User: The target is YoeB, a putative bacterial mRNA interferase, and the binder is a nanobody.

Target sequence: MIYTIITSKSAEDVIKKWKKSNPKLFKKYQKIYHELVDHPRTGIGHPEALVGGNSILYSRHITAHDRIIYEIHDDVITVLILDVEGHYNDK

Starting nanobody: QLQLVESGGGLVQAGGSMRLSCAASRNIDIYTMGWHRQAPGKQRELVAKIIEDQPFYADSVKGRFTISRDNTKNTVYLQMNSLKVEDTAVYYCAARRFGYSYDYWGQGTQVTVSS

Predicted complex (target, then binder):
Amino acid sequence: MIYTIITSKSAEDVIKKWKKSNPKLFKKYQKIYHELVDHPRTGIGHPEALVGGNSILYSRHITAHDRIIYEIHDDVITVLILDVEGHYNDK
Amino acid sequence: QLQLVESGGGLVQAGGSMRLSCAASRNIDIYTMGWHRQAPGKQRELVAKIIEDQPFYADSVKGRFTISRDNTKNTVYLQMNSLKVEDTAVYYCAARRFGYSYDYWGQGTQVTVSS
Repeated sequence: MIYTIITSKSAEDVIKKWKKSNPKLFKKYQKIYHELVDHPRTGIGHPEALVGGNSILYSRHITAHDRIIYEIHDDVITVLILDVEGHYNDK
Repeated sequence: QLQLVESGGGLVQAGGSMRLSCAASRNIDIYTMGWHRQAPGKQRELVAKIIEDQPFYADSVKGRFTISRDNTKNTVYLQMNSLKVEDTAVYYCAARRFGYSYDYWGQGTQVTVSS
């Protein structure tokens, strides 16, 4: 199944910065992105349904400290990427 | 709590146009907004939703209906053109906060399309 990917404005800004400042991180993001298009609930980075998100909110690790947080909208076959910054890391 | 109030419904002839409004009691920037409808004897169905700035439509309304939002007025619109008798239903505004699974619903507004 092919999901459409929508990125929140804040996440988009961070990803654009990674293109320039951290190409390795951007490549990892791209691998996850391609999995979100095909199979948003499985793949690399330990996809995990988050408690309190009622099985629509998911997390995957990009690195030990950075996570991608996203919503799955099965009714319109769309994933919303909410956050990719490390402010979700375990401070 | 988010409260949603629909307006703009009524009676319209087939082929006509109508615009629905949904006023939210607070800022809608972090909500997915949508319109659903329920005709008598049928299940409630998605008509349109808008995720960030991207609209999505049910096949039955593509090309005829347009969802839009004005975050400065906390309002979502549904422009309905080329109306058909089959579009007759109660139309409900719905909202879901990013990262949450439950929906807020308005009380609905009746749209009746006469031939």

What site does the nanobody cover?

Advisor: It covers a patch of strands where the target's I6, T78, L80 and L82 offer a largely nonpolar surface, bordered by K9, E71, H73 and D75. The nanobody approaches with its CDR2 and CDR3 loops. All structures and binding effects here are computed predictions, not measurements.

User: What does F56D+Y100V do to the nanobody?

Advisor: The modelled interaction gets far weaker, and no reliable pose emerges. Binder F56 in CDR2 originally rests on target I6, V76 and T78, while Y100 in CDR3 only grazes the target. A charged aspartate probably suits that patch poorly, though the two mutations are not separated. The starting nanobody remains the template, meaning the best design so far, on which the next is built.

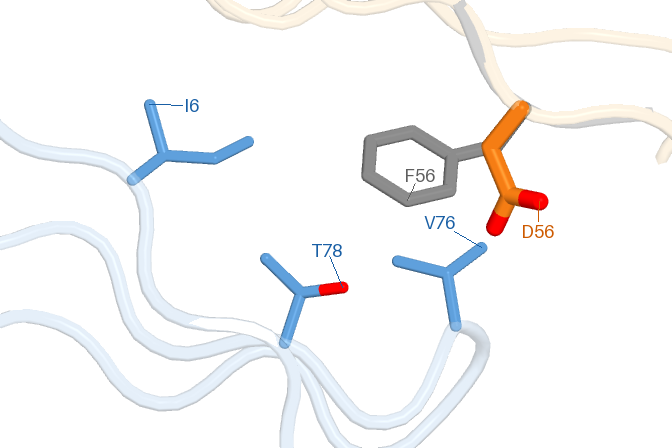
F56D overlaid on the earlier pose, with the old side chain gray, the new one orange and target I6, V76 and T78 blue. These views use one predicted model apiece and draw its polar contacts as dashes; only those that persist from model to model count as bonds in the text.

User: How does R96N fare?

Advisor: It is disfavored by the calculation. This CDR3 arginine hydrogen-bonds to target H73, whereas asparagine, probably too short to do so, merely brushes target N54. Binder D53 also loses its salt bridge to target K9, and new packing of binder L46 and K49 against target D75 does not compensate. R96 stays.

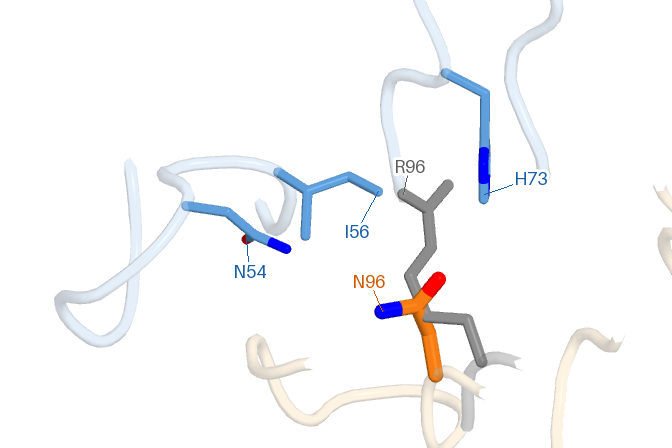
R96N beside target N54, I56 and H73.

User: And D53Y+G99D?

Advisor: The pair is predicted to be very damaging and is dropped, with the nanobody's placement left uncertain. In the template, binder D53 pairs with target K9, and the backbone of binder G99 hydrogen-bonds to target E71. An aspartate at 99 could be repelled by that glutamate, but either mutation may contribute.

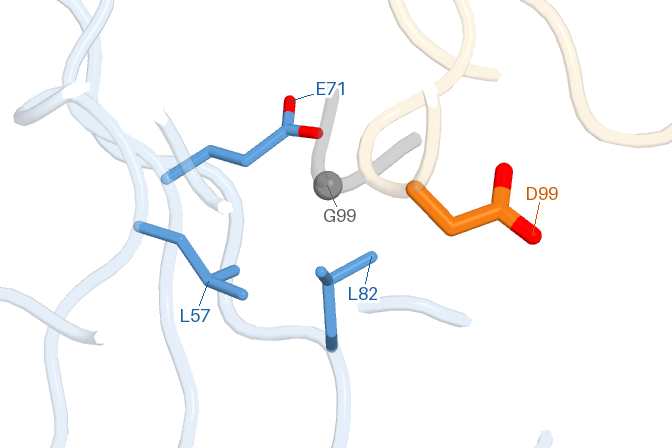
G99D overlaid on the earlier pose, near target L57, E71 and L82.

User: What about I51Y+Y100L?

Advisor: The modelled interface deteriorates sharply, so the template is unchanged. Binder I51 sits centrally among target I6, H73, T78 and L80, while binder Y100 is peripheral. Tyrosine may be too bulky for the isoleucine's place, although this double mutant has no trustworthy pose to confirm it.

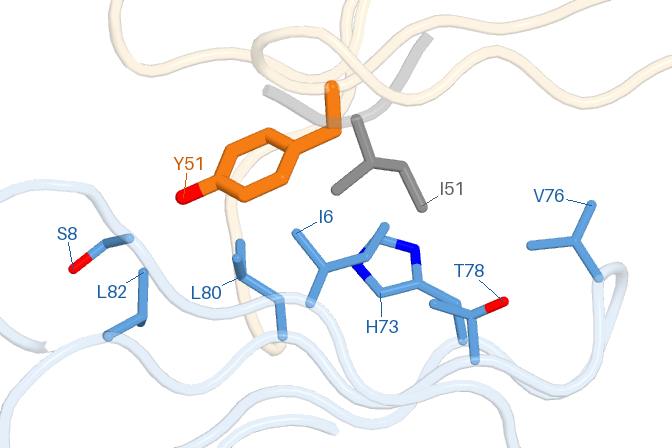
I51Y overlaid on the earlier pose, among target I6, H73, T78 and L80.

User: What happens with E52L?

Advisor: The modelled interaction gets stronger, and this design becomes the template. The CDR2 glutamate lies against target I6 and S8 and forms a salt bridge with K9. Leucine instead packs against target I6 and L80, and binder D53 lets go of K9 as well. Covering the nonpolar strand surface seems worth more than these charge pairs, which must compete with water.

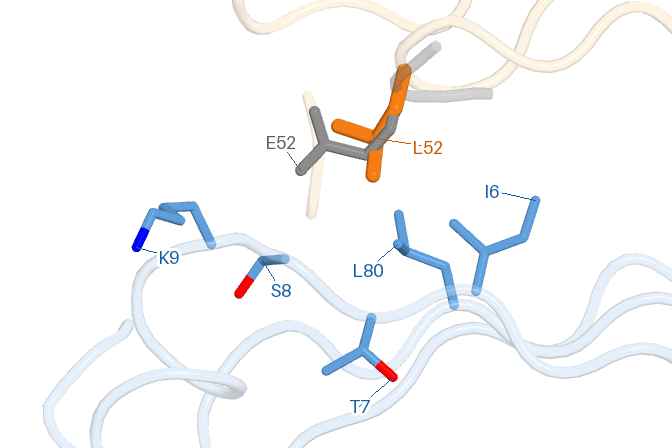
E52L with target I6, S8, K9 and L80.

User: How does K49T+G99W compare with that?

Advisor: It is computed to be highly unfavorable, gives no dependable pose and is not kept. Binder K49 in CDR2 normally hydrogen-bonds to target H73, pairs with D75 and leans on V76. Threonine lacks both its reach and its charge, while tryptophan adds a large ring where the binder's backbone meets target E71. Either could explain the loss.

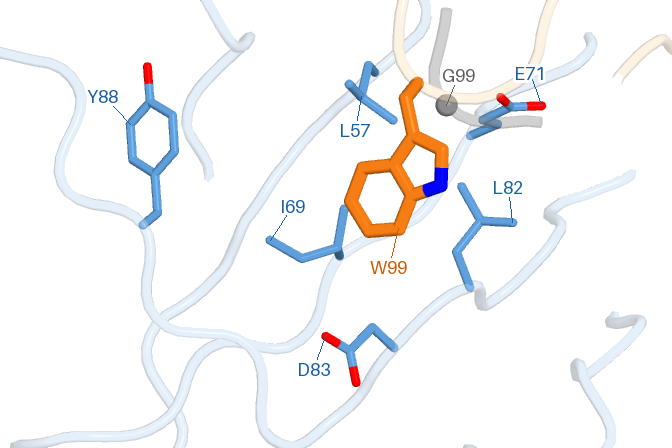
G99W with target L57, I69, E71 and L82.

User: What comes of I51L+G99F?

Advisor: The modelled interaction gets weaker, and the template stands. Leucine at binder position 51 retains target I6 and H73 but trades L80 for T78. Phenylalanine at 99 reaches target I69, L82 and D83, but the backbone hydrogen bond to E71 disappears. The added packing apparently fails to repay what the pair disturbs.

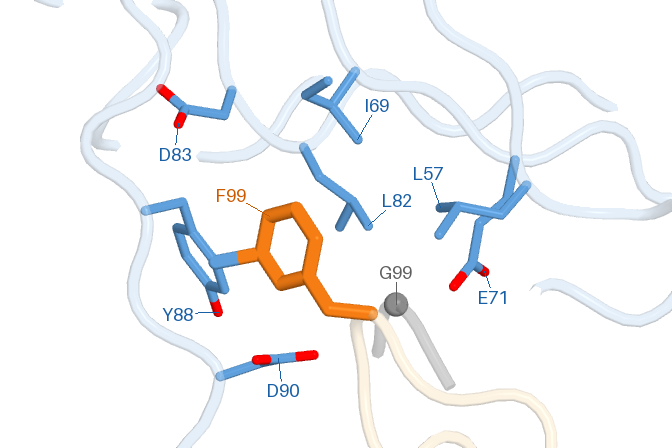
G99F with target I69, E71, L82 and D83.

User: And F98M+Y100R?

Advisor: This pair is favored by the calculation and joins E52L in the template. Methionine at binder position 98 keeps the phenylalanine's packing against target L80 and L82, though a backbone hydrogen bond to target Y88 goes. Arginine at 100, like the tyrosine before it, only skims target E71. In CDR2, K49 gains packing with target H73 and I51 with target T78, while Q54 and F56 ease away from target I6. A flexible methionine may seat the loops better, or arginine may complement the nearby glutamate, but neither can be credited alone.

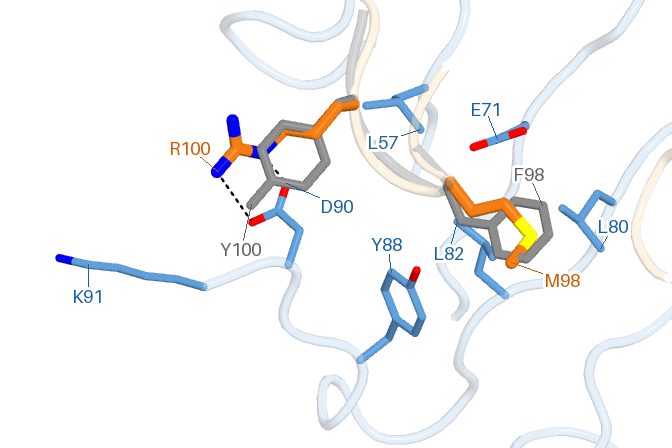
F98M+Y100R with target L57, E71, L80, L82 and Y88.

User: What does R96L+G99S give?

Advisor: The modelled interface deteriorates greatly, and neither mutation is retained. In this template binder R96 lies against target I56, as does the leucine. Serine at 99, however, loses the backbone hydrogen bond to target E71. Binder K49, I51 and M98 also lose packing with target H73, T78 and L80, respectively, which suggests a disturbance spreading across both loops.

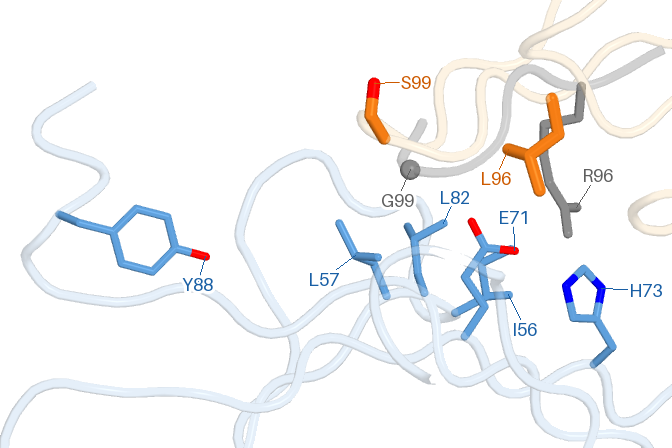
R96L+G99S with target I56, L57, E71 and L82.

User: How about R97E+S101G?

Advisor: It is predicted to be tolerated, with no clear gain, so the template stays. Binder position 97 makes only glancing contact with either side chain. Binder S101 hydrogen-bonds to the backbone of target G52 and touches G53, while glycine uses its own backbone to bond with target G52 and N54. Binder F56 also regains target I6. These exchanges appear to balance.

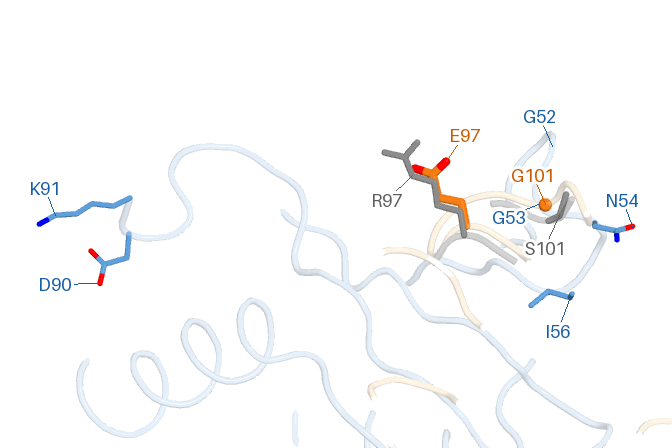
R97E+S101G with target G52, G53, N54, D90 and K91.

User: And R97E alone?

Advisor: The modelled interaction is essentially unchanged, and the mutation is not adopted. Binder R97 is only just within reach of target E71, D90 and K91, and glutamate just within reach of E71. Indifference to a charge reversal suggests that this side chain contributes little.

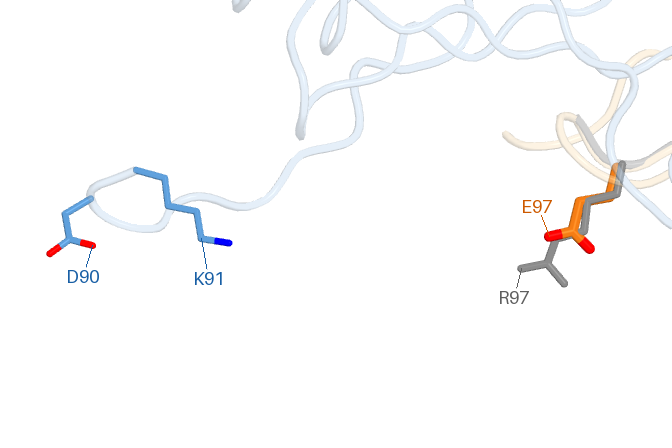
R97E near target D90 and K91.

User: What is the effect of K49H+R97N?

Advisor: The calculation strongly disfavors it and cannot settle on a pose, so it is set aside. Since binder position 97 accepts glutamate, suspicion falls on K49H. Histidine is shorter than lysine and mostly neutral, so it would struggle to preserve the salt bridge to target D75. That remains an inference, as K49H is not isolated.

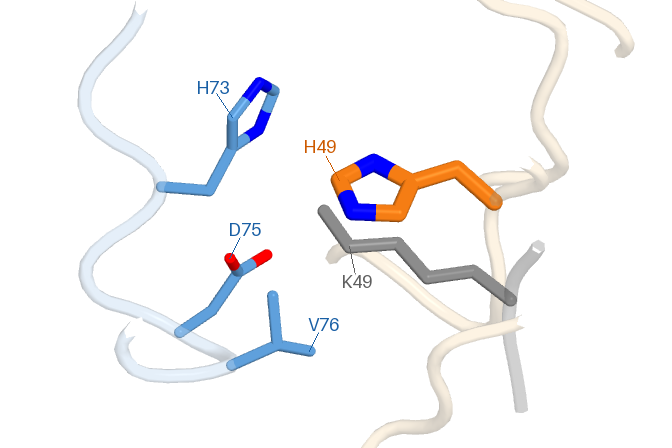
K49H with target H73, D75 and V76.

User: What about M98W?

Advisor: It is predicted to be severely damaging, and M98 stays. Tryptophan still contacts target L80 and L82 and restores the backbone hydrogen bond to Y88, while binder L52, Q54 and F56 gain packing with target I6. Against that, binder K49 loses packing with target H73, and R96 with target I56. The larger ring may shift the nanobody, but the contacts do not explain so large a penalty.

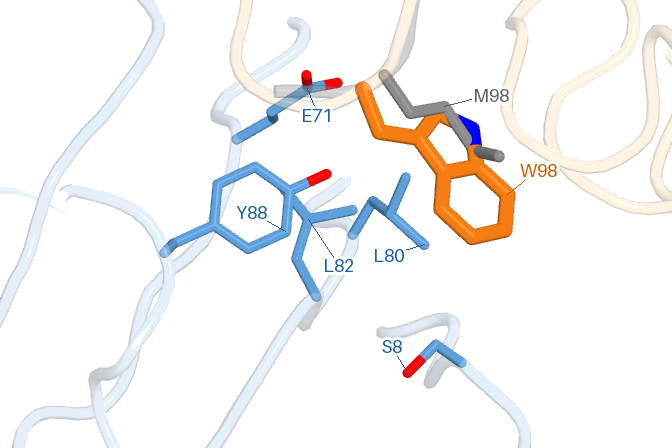
M98W with target L80, L82 and Y88.

User: How does Q54F+F56Q turn out?

Advisor: The modelled interaction gets much weaker, leaving the template as it is. Phenylalanine at binder position 54 gains packing with target I6, but glutamine at 56 keeps only target V76 and loses T78. Binder K49 also stops packing against target H73 and V76. An aromatic ring at 54 apparently cannot stand in for one at 56.

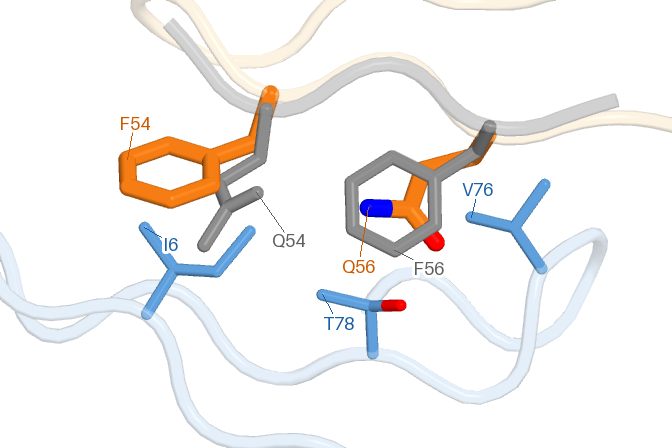
Q54F+F56Q with target I6, V76 and T78.

User: And T32P+M98V?

Advisor: This design is computed to be very unfavorable and is discarded, with no convincing placement on the target. Binder T32 in CDR1 hardly meets target H73, but proline could distort its backbone. Valine at 98 may be too short to cover target L80 and L82 as methionine does. Their shares of the loss are unknown.

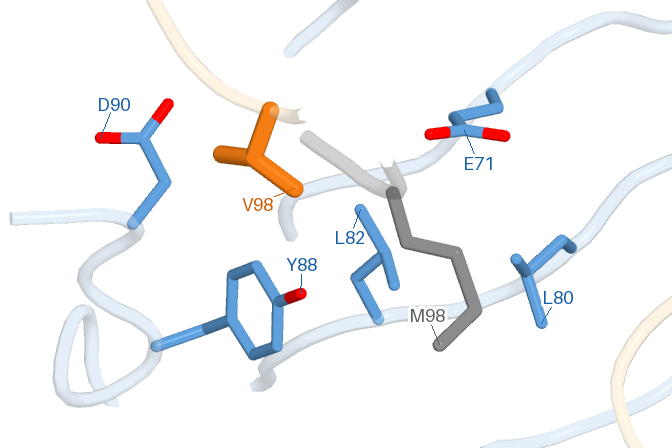
M98V overlaid on the earlier pose, near target L80, L82 and Y88.

User: What does G99N do?

Advisor: The modelled interface deteriorates markedly, so glycine stays. The backbone hydrogen bond to target E71 survives, yet binder K49 loses packing with target H73, and I51 with target T78. That bond alone is therefore not enough. Every design replacing G99 fares worse, with small or large side chains, so the loop may need a backbone shape that glycine adopts most easily.

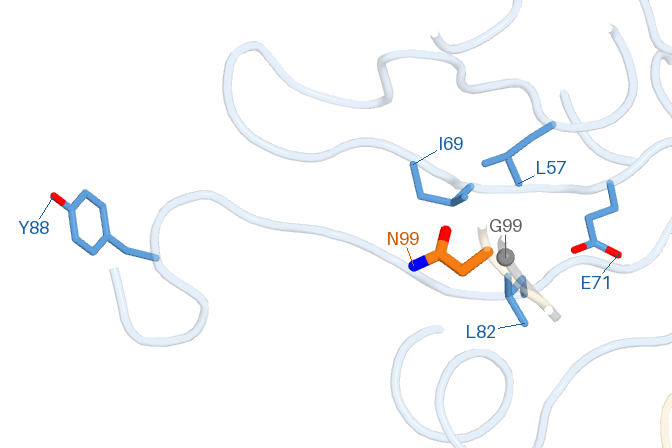
G99N with target L57, I69, E71 and L82.

User: Which design is best overall, and what does this target want?

Advisor: The best is E52L+F98M+Y100R, with a confidently predicted interface and a modelled interaction far stronger than that of the starting nanobody.

Final nanobody: QLQLVESGGGLVQAGGSMRLSCAASRNIDIYTMGWHRQAPGKQRELVAKIILDQPFYADSVKGRFTISRDNTKNTVYLQMNSLKVEDTAVYYCAARRMGRSYDYWGQGTQVTVSS

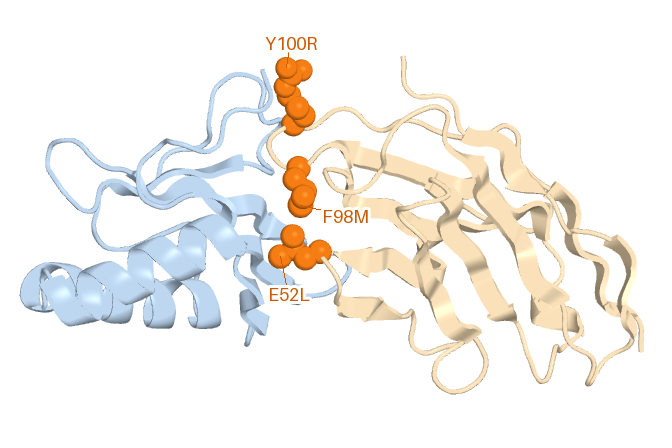
The whole final complex, with the target pale blue, the binder pale orange and the side chains of E52L+F98M+Y100R as orange spheres.

The predictions favor nonpolar side chains of moderate size over the target's strands: binder I51 at the center, L52 against target L80, F56 on target V76 and T78, and M98 on target L80 and L82. Leucine at 52 is advantageous on its own, whereas M98 is favored over phenylalanine only as part of a pair with R100.

Around that patch, they favor a long, positive K49 reaching target H73 and D75, arginine at binder position 96, and glycine at 99 with its backbone facing target E71. Binder positions 97 and 101 look more forgiving, and salt bridges to target K9 appear dispensable.

The clearest things to avoid are replacing G99, enlarging 98 to tryptophan and shortening 96 to asparagine. Designs that remove the charge at 49, alter I51 or make 56 polar are also disfavored, though that evidence comes from paired mutations.